# Shaping an antibody Fv against an L-amino acid ligase C-terminal domain

How does an antibody grip a surface where charged side chains lie beside small nonpolar residues and loop backbone? Charges need partners, backbone needs well-aimed hydrogen bonds, and nonpolar patches need a close fit. Our target, an L-amino acid ligase C-terminal domain-containing protein, poses all three problems.

The target sequence is: MLMLPVPAAGILRAVSGVEESTAVPGVTGVEVTIPLGQAVEPLPEGDRYLGFVIARGPDPGFVEAALRQAQALIHIEVE

The starting Fv is: VH: EVKLVESGGDLVKPGGSLKLSCAASGFTFSDYHMSWVRQTPDKRLEWVATILSSGRITYYPDSVKGRFTISRDNAKNTLYLQMSSLKSEDTAMYYCARIEEEYNSYFDYWGQGTTVTVSS VL: DIELTQSPSSLTVTAGEKVTMSCKSSQSPDPEKGIPLSRTWYQQKPGQPPKLLIYWISNRYSGVPDRFTGSGSGRDFTLTISSVQAEDLAVYYCQNINPKSVTFGAGTKLELK

Every structure here is a computer prediction, and every binding outcome is judged from those models rather than measured. Numbering runs sequentially along each chain, not by an antibody scheme.

At the start, heavy CDR-H2 faces the target helix bearing Glu19, CDR-H3 follows the loop around Gly26, and the light chain reaches the helix bearing Phe62. Each variant is compared with the baseline, the best design so far.

## Light I35V and W56T

Is this variant worth pursuing for binding? No, it is predicted to bind worse.

In CDR-L1, light residue 35 only grazes target Ala65 as either isoleucine or valine. In CDR-L2, light Trp56 covers target Gly57, Pro58 and Phe62, whereas threonine reaches only Pro58. Heavy Tyr103 also loses target Thr28. The missing ring is the likelier cause, though the mutations are not tested separately.

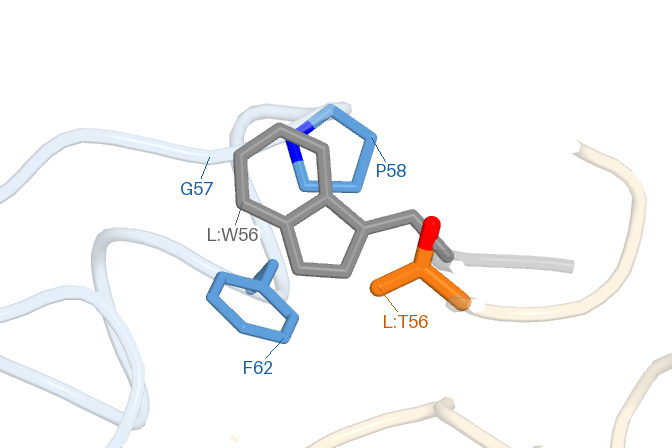
Light W56T beside target Gly57, Pro58 and Phe62, with the old side chain gray, the new one orange and target residues blue. Here and below, any dashes link polar atoms that lie close in one sampled model; the text follows the consensus of the predictions, so the two can differ.

## Heavy L52I

Which way does predicted binding move with L52I? Downward.

Heavy Leu52, in CDR-H2, rests against target Glu19 and Ala23. With isoleucine, the complex cannot be modelled reliably. The two residues are isomers, so shape may matter: isoleucine branches nearer the backbone.

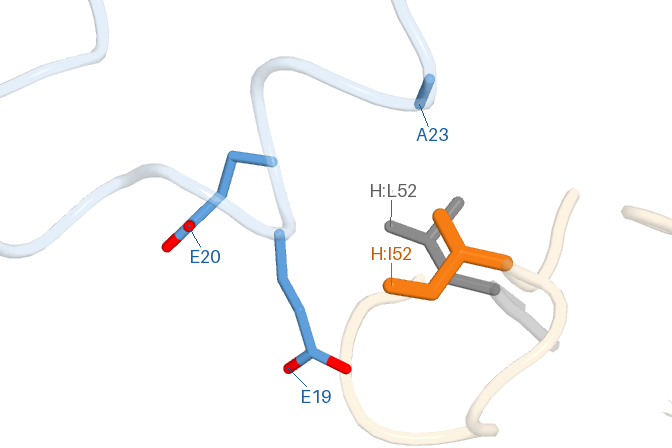
Heavy L52I with target Glu19, Glu20 and Ala23.

## Heavy I57V

Is the predicted effect of I57V on affinity enhancing, neutral or detrimental? About neutral, so the baseline stands.

Valine at this CDR-H2 position lies against target Glu19 and Glu20, just as isoleucine does, although heavy Tyr103 loses target Thr28. Isoleucine's extra carbon seems dispensable.

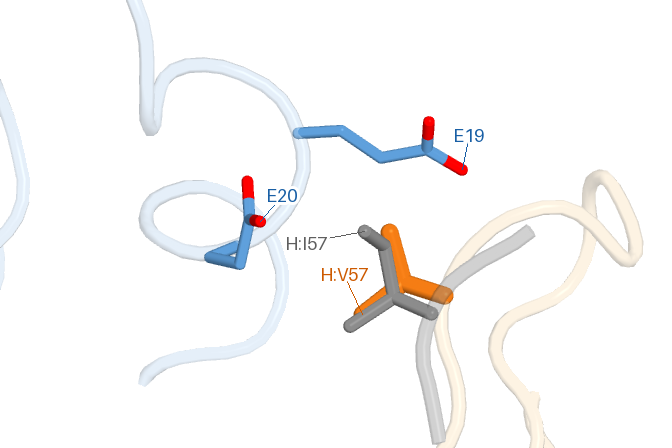
Heavy I57V with target Glu19 and Glu20.

## Heavy Y103R and S105Y

Is this CDR-H3 pair worth pursuing? No, its predicted binding is far worse.

Heavy Tyr103 makes a backbone-to-backbone hydrogen bond with target Gly26 and leans on target Thr28 and Arg56. Heavy Ser105 skims target Pro25, Gly26 and Phe62. The variant has no dependable placement. The new arginine may be repelled by target Arg56, or the new tyrosine may crowd the loop; we cannot tell which.

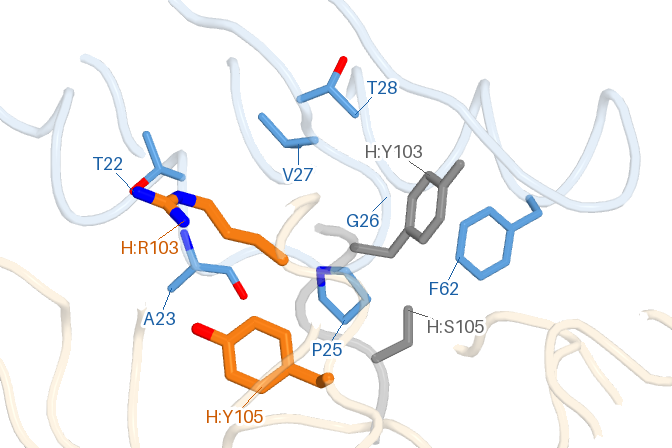
Heavy Y103R and S105Y with target residues including Pro25, Gly26, Thr28 and Phe62.

## Heavy R56S and N104G

In which direction do these mutations take binding? It is predicted to deteriorate.

Heavy Arg56, in CDR-H2, forms a salt bridge with target Glu19. Heavy Asn104, in CDR-H3, hydrogen-bonds to the backbone of target Thr22 and touches Ala23. The variant's position is uncertain, but serine cannot form a salt bridge and glycine has no side chain to offer. Either loss could contribute.

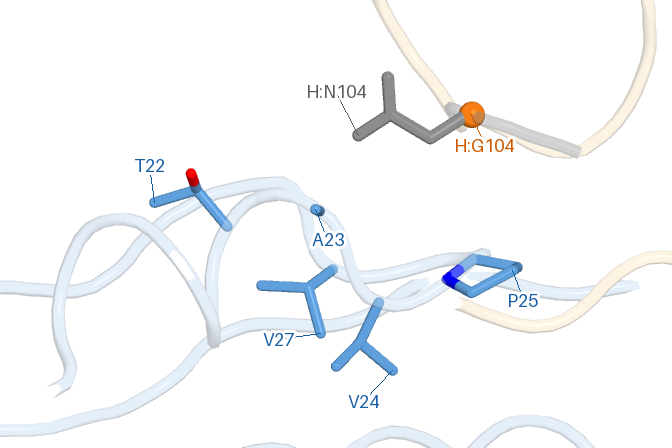
Heavy N104G with the target stretch from Thr22 to Pro25, and Val27.

## Heavy S54D

How should we classify S54D for predicted affinity? Strongly detrimental.

The small, neutral heavy Ser54 of CDR-H2 hydrogen-bonds to target Glu19. Aspartate yields no trustworthy model of the complex. It probably fits poorly because it replaces a hydrogen-bond donor with a negative charge beside another carboxylate.

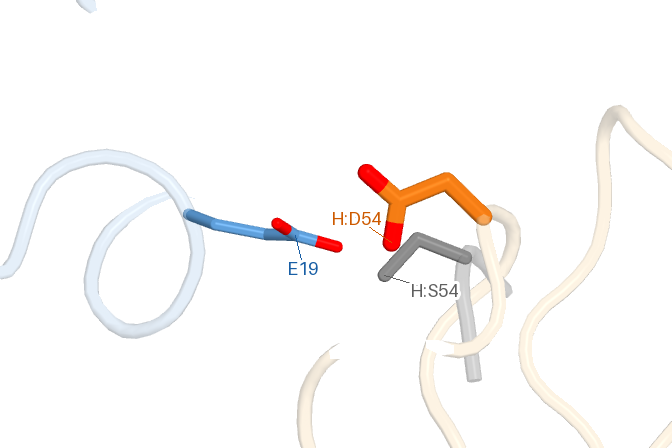
Heavy S54D beside target Glu19.

## Heavy I57L and light S38G

Does this variant merit pursuing? No, it is expected to bind less well.

In the baseline, heavy Ile57 meets target Glu19 and Glu20, and light Ser38 of CDR-L1 meets target Phe62. The variant cannot be placed with confidence. Leucine moves the branch point that valine preserves, while glycine removes a side chain and may loosen its loop. Neither explanation is isolated.

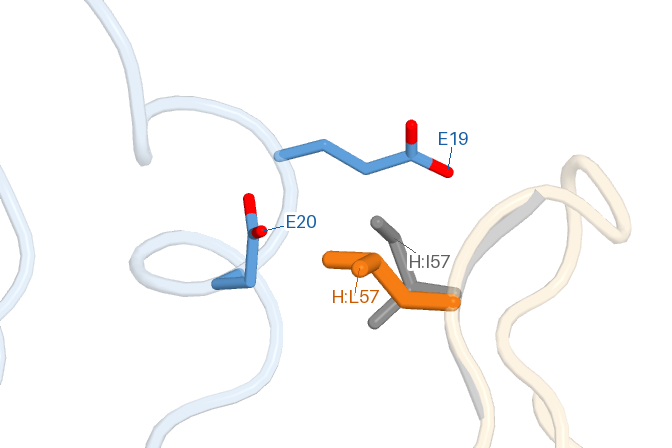
Heavy I57L, laid onto the earlier design's pose, with target Glu19 and Glu20.

## Light E32G

Does E32G shift predicted binding up or down? Neither, appreciably, and it is not kept.

Light Glu32, in CDR-L1, sits near the like charge of target Glu64. Glycine removes that pairing and only brushes target Glu64 and Arg68, while heavy Tyr103 loses target Thr28. Perhaps the repulsion costs little, or its relief is offset.

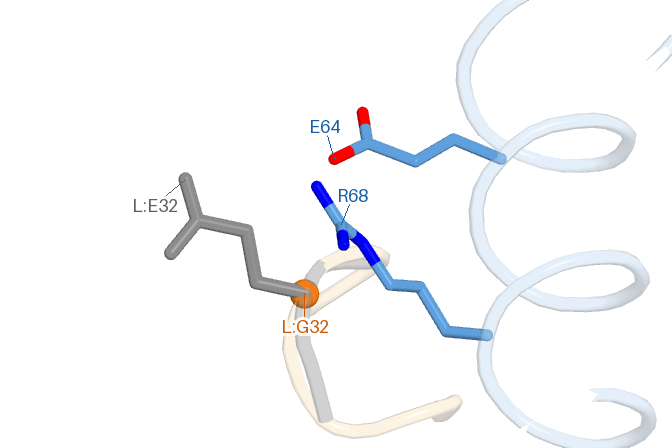
Light E32G with target Glu64 and Arg68.

## Light P36L

Is P36L enhancing, neutral or detrimental to modelled affinity? Enhancing, and it enters the baseline.

Light Pro36, in CDR-L1, contacts target Phe62 and Ala65. Leucine keeps both and extends to Pro25 and Ala66, apparently filling a nonpolar patch between the target's loop and helix.

Other contacts shift too. Light Arg39 gains a salt bridge with target Asp59, light Ile57 meets target Pro58, and the backbone of heavy Ser54 hydrogen-bonds to target Glu19. Heavy Tyr103 stops leaning on target Arg56, and light Ser38 eases away from target Phe62.

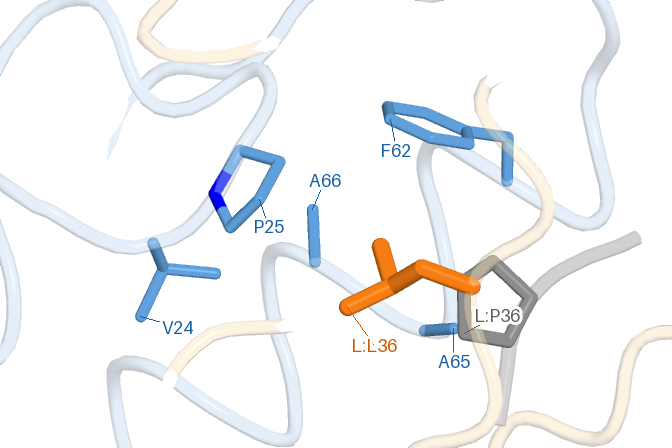
Light P36L with target Val24, Pro25, Phe62, Ala65 and Ala66.

## Light W56E

Is W56E worth taking further? No, it is predicted to bind far worse.

Light Trp56 now lies across target Arg56, Gly57 and Pro58. Glutamate could in principle pair with that arginine, but no convincing complex emerges. Together with the threonine variant, this suggests that the site needs a broad ring surface.

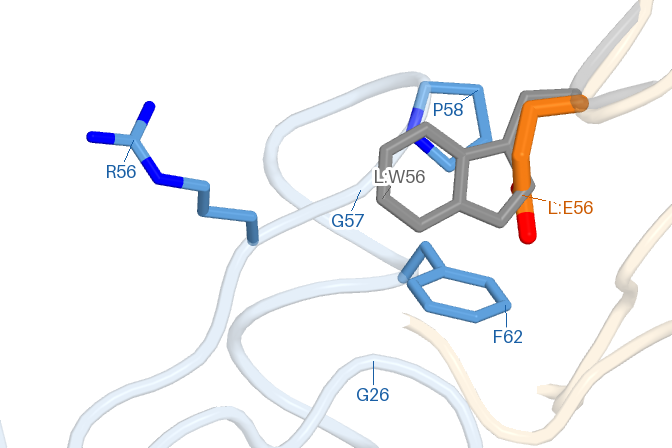
Light W56E, laid onto the earlier design's pose, with target residues including Arg56, Gly57, Pro58 and Phe62.

## Heavy S54H and light D30M

Where does predicted binding go with this pair? Down.

Histidine at heavy 54 touches target Glu19 but loses serine's hydrogen bonds to it. In CDR-L1, light Asp30 grazes target Ala65, and methionine finds no steady partner. Heavy Tyr103 regains target Arg56, but heavy Leu52 loses target Glu19, light Ile97 loses target Pro25, and the salt bridge from light Arg39 disappears. As with aspartate, losing serine's bonding may be costly, though D30M could share the blame.

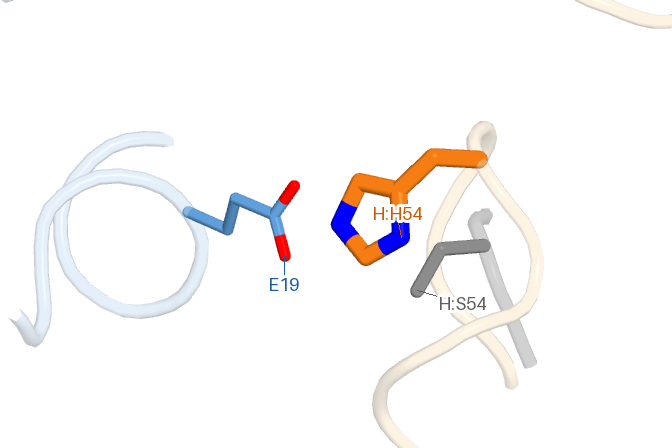
Heavy S54H beside target Glu19.

## Light P99H

How would you classify the predicted effect of P99H? Severely detrimental.

Light Pro99, in CDR-L3, nestles against target Val24, Pro25 and Gln69. With histidine, the binding arrangement is unresolved. A larger, polar ring may not fit there, and losing proline's rigidity may reshape the loop.

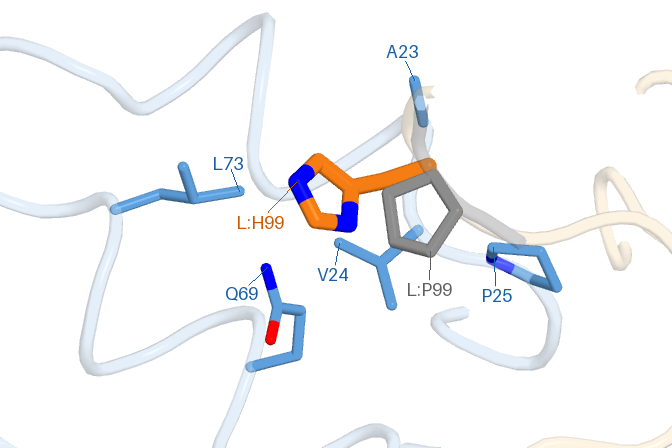
Light P99H, laid onto the earlier design's pose, with target residues including Val24, Pro25 and Gln69.

## Heavy N104K and light P29L

Is this variant one to pursue? Yes, it is predicted to bind better, and both mutations join the baseline.

Like asparagine, heavy Lys104 hydrogen-bonds to the backbone of target Thr22 and touches Ala23. It also lies against Thr22 and bonds to the backbone of Val27, plausibly because its long, flexible side chain can reach carbonyl oxygens.

In CDR-L1, light Pro29 has no steady contact, whereas leucine settles onto target Gly61, Phe62 and Ala65. Light Pro31 also gains target Arg68. Both mutations add contacts, so neither can claim the improvement alone.

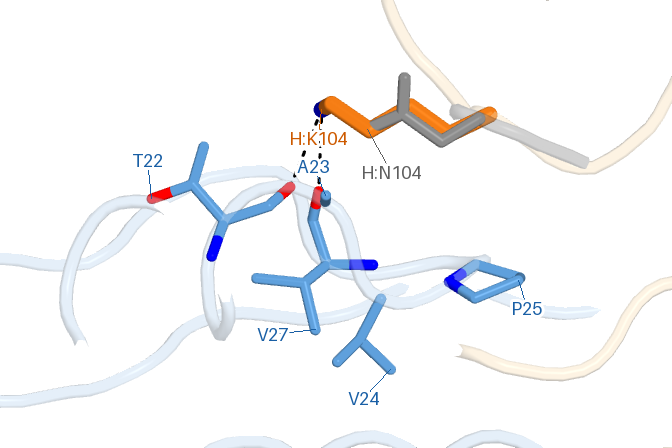
Heavy N104K with target residues including Thr22, Ala23 and Val27.

## Heavy L52A

In which direction does L52A move binding? Downward, in the prediction.

Heavy Leu52 spans target Glu19 and Ala23, but alanine scarcely reaches Glu19. Heavy Lys104 also loses its bond to target Val27. Alongside L52I, this suggests that the position needs both leucine's reach and its shape.

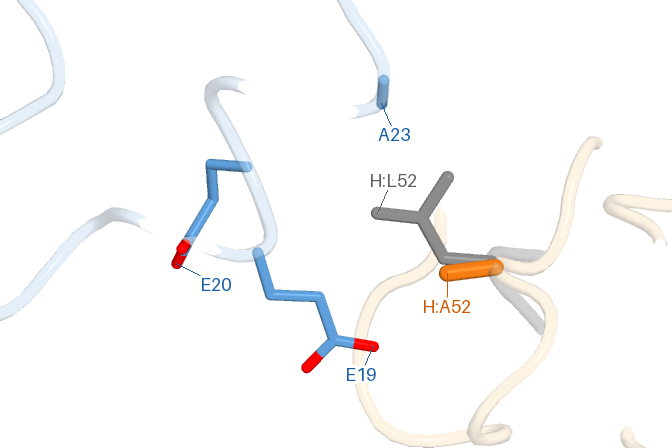
Heavy L52A with target Glu19, Glu20 and Ala23.

## Light S38R

Is S38R enhancing, neutral or detrimental for predicted affinity? Detrimental, by a large margin.

Light Ser38 only brushes target Phe62. Arginine presses against Phe62 and Pro25 and hydrogen-bonds to the Pro25 backbone. However, heavy Lys104 loses its bond to target Thr22, and light Pro31 loses target Arg68. These contacts alone do not explain so large a drop; a bulky, charged group may disturb this nonpolar patch.

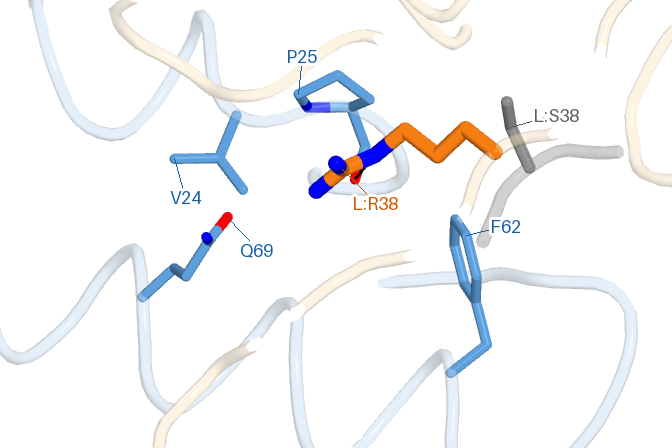
Light S38R with target Val24, Pro25, Phe62 and Gln69.

## What this target wants

The best design carries light P29L, light P36L and heavy N104K: VH: EVKLVESGGDLVKPGGSLKLSCAASGFTFSDYHMSWVRQTPDKRLEWVATILSSGRITYYPDSVKGRFTISRDNAKNTLYLQMSSLKSEDTAMYYCARIEEEYKSYFDYWGQGTTVTVSS VL: DIELTQSPSSLTVTAGEKVTMSCKSSQSLDPEKGILLSRTWYQQKPGQPPKLLIYWISNRYSGVPDRFTGSGSGRDFTLTISSVQAEDLAVYYCQNINPKSVTFGAGTKLELK

It is predicted to bind far better than the start, with moderate confidence in the modelled interface.

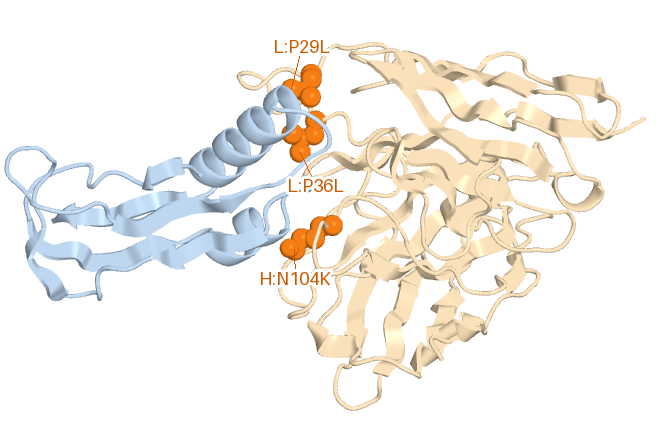
The final complex, with the target pale blue, the binder pale orange and side chains that differ from the start as orange spheres.

The predictions favor nonpolar coverage of the target patch around Pro25, Phe62 and Ala65. Leucine at light 36 has the clearest support, while leucine at light 29 helps as part of a pair. They also favor keeping light Trp56 over target Gly57 and Pro58, and the compact light Pro99 against target Val24 and Pro25. At the edges, light Arg39 pairs with target Asp59, and light Glu32 now pairs with target Arg68.

Around target Glu19, the models favor a small hydrogen-bond donor at heavy 54, leucine at heavy 52, and isoleucine or valine at heavy 57, with heavy Arg56 supplying the countercharge. Along the target backbone from Thr22 to Val27, the best design relies on hydrogen bonds from heavy Tyr103 and Lys104.

The predictions argue against a negative charge beside target Glu19, shrinking heavy Leu52 or light Trp56, and bulky polar residues at light 38 or 99.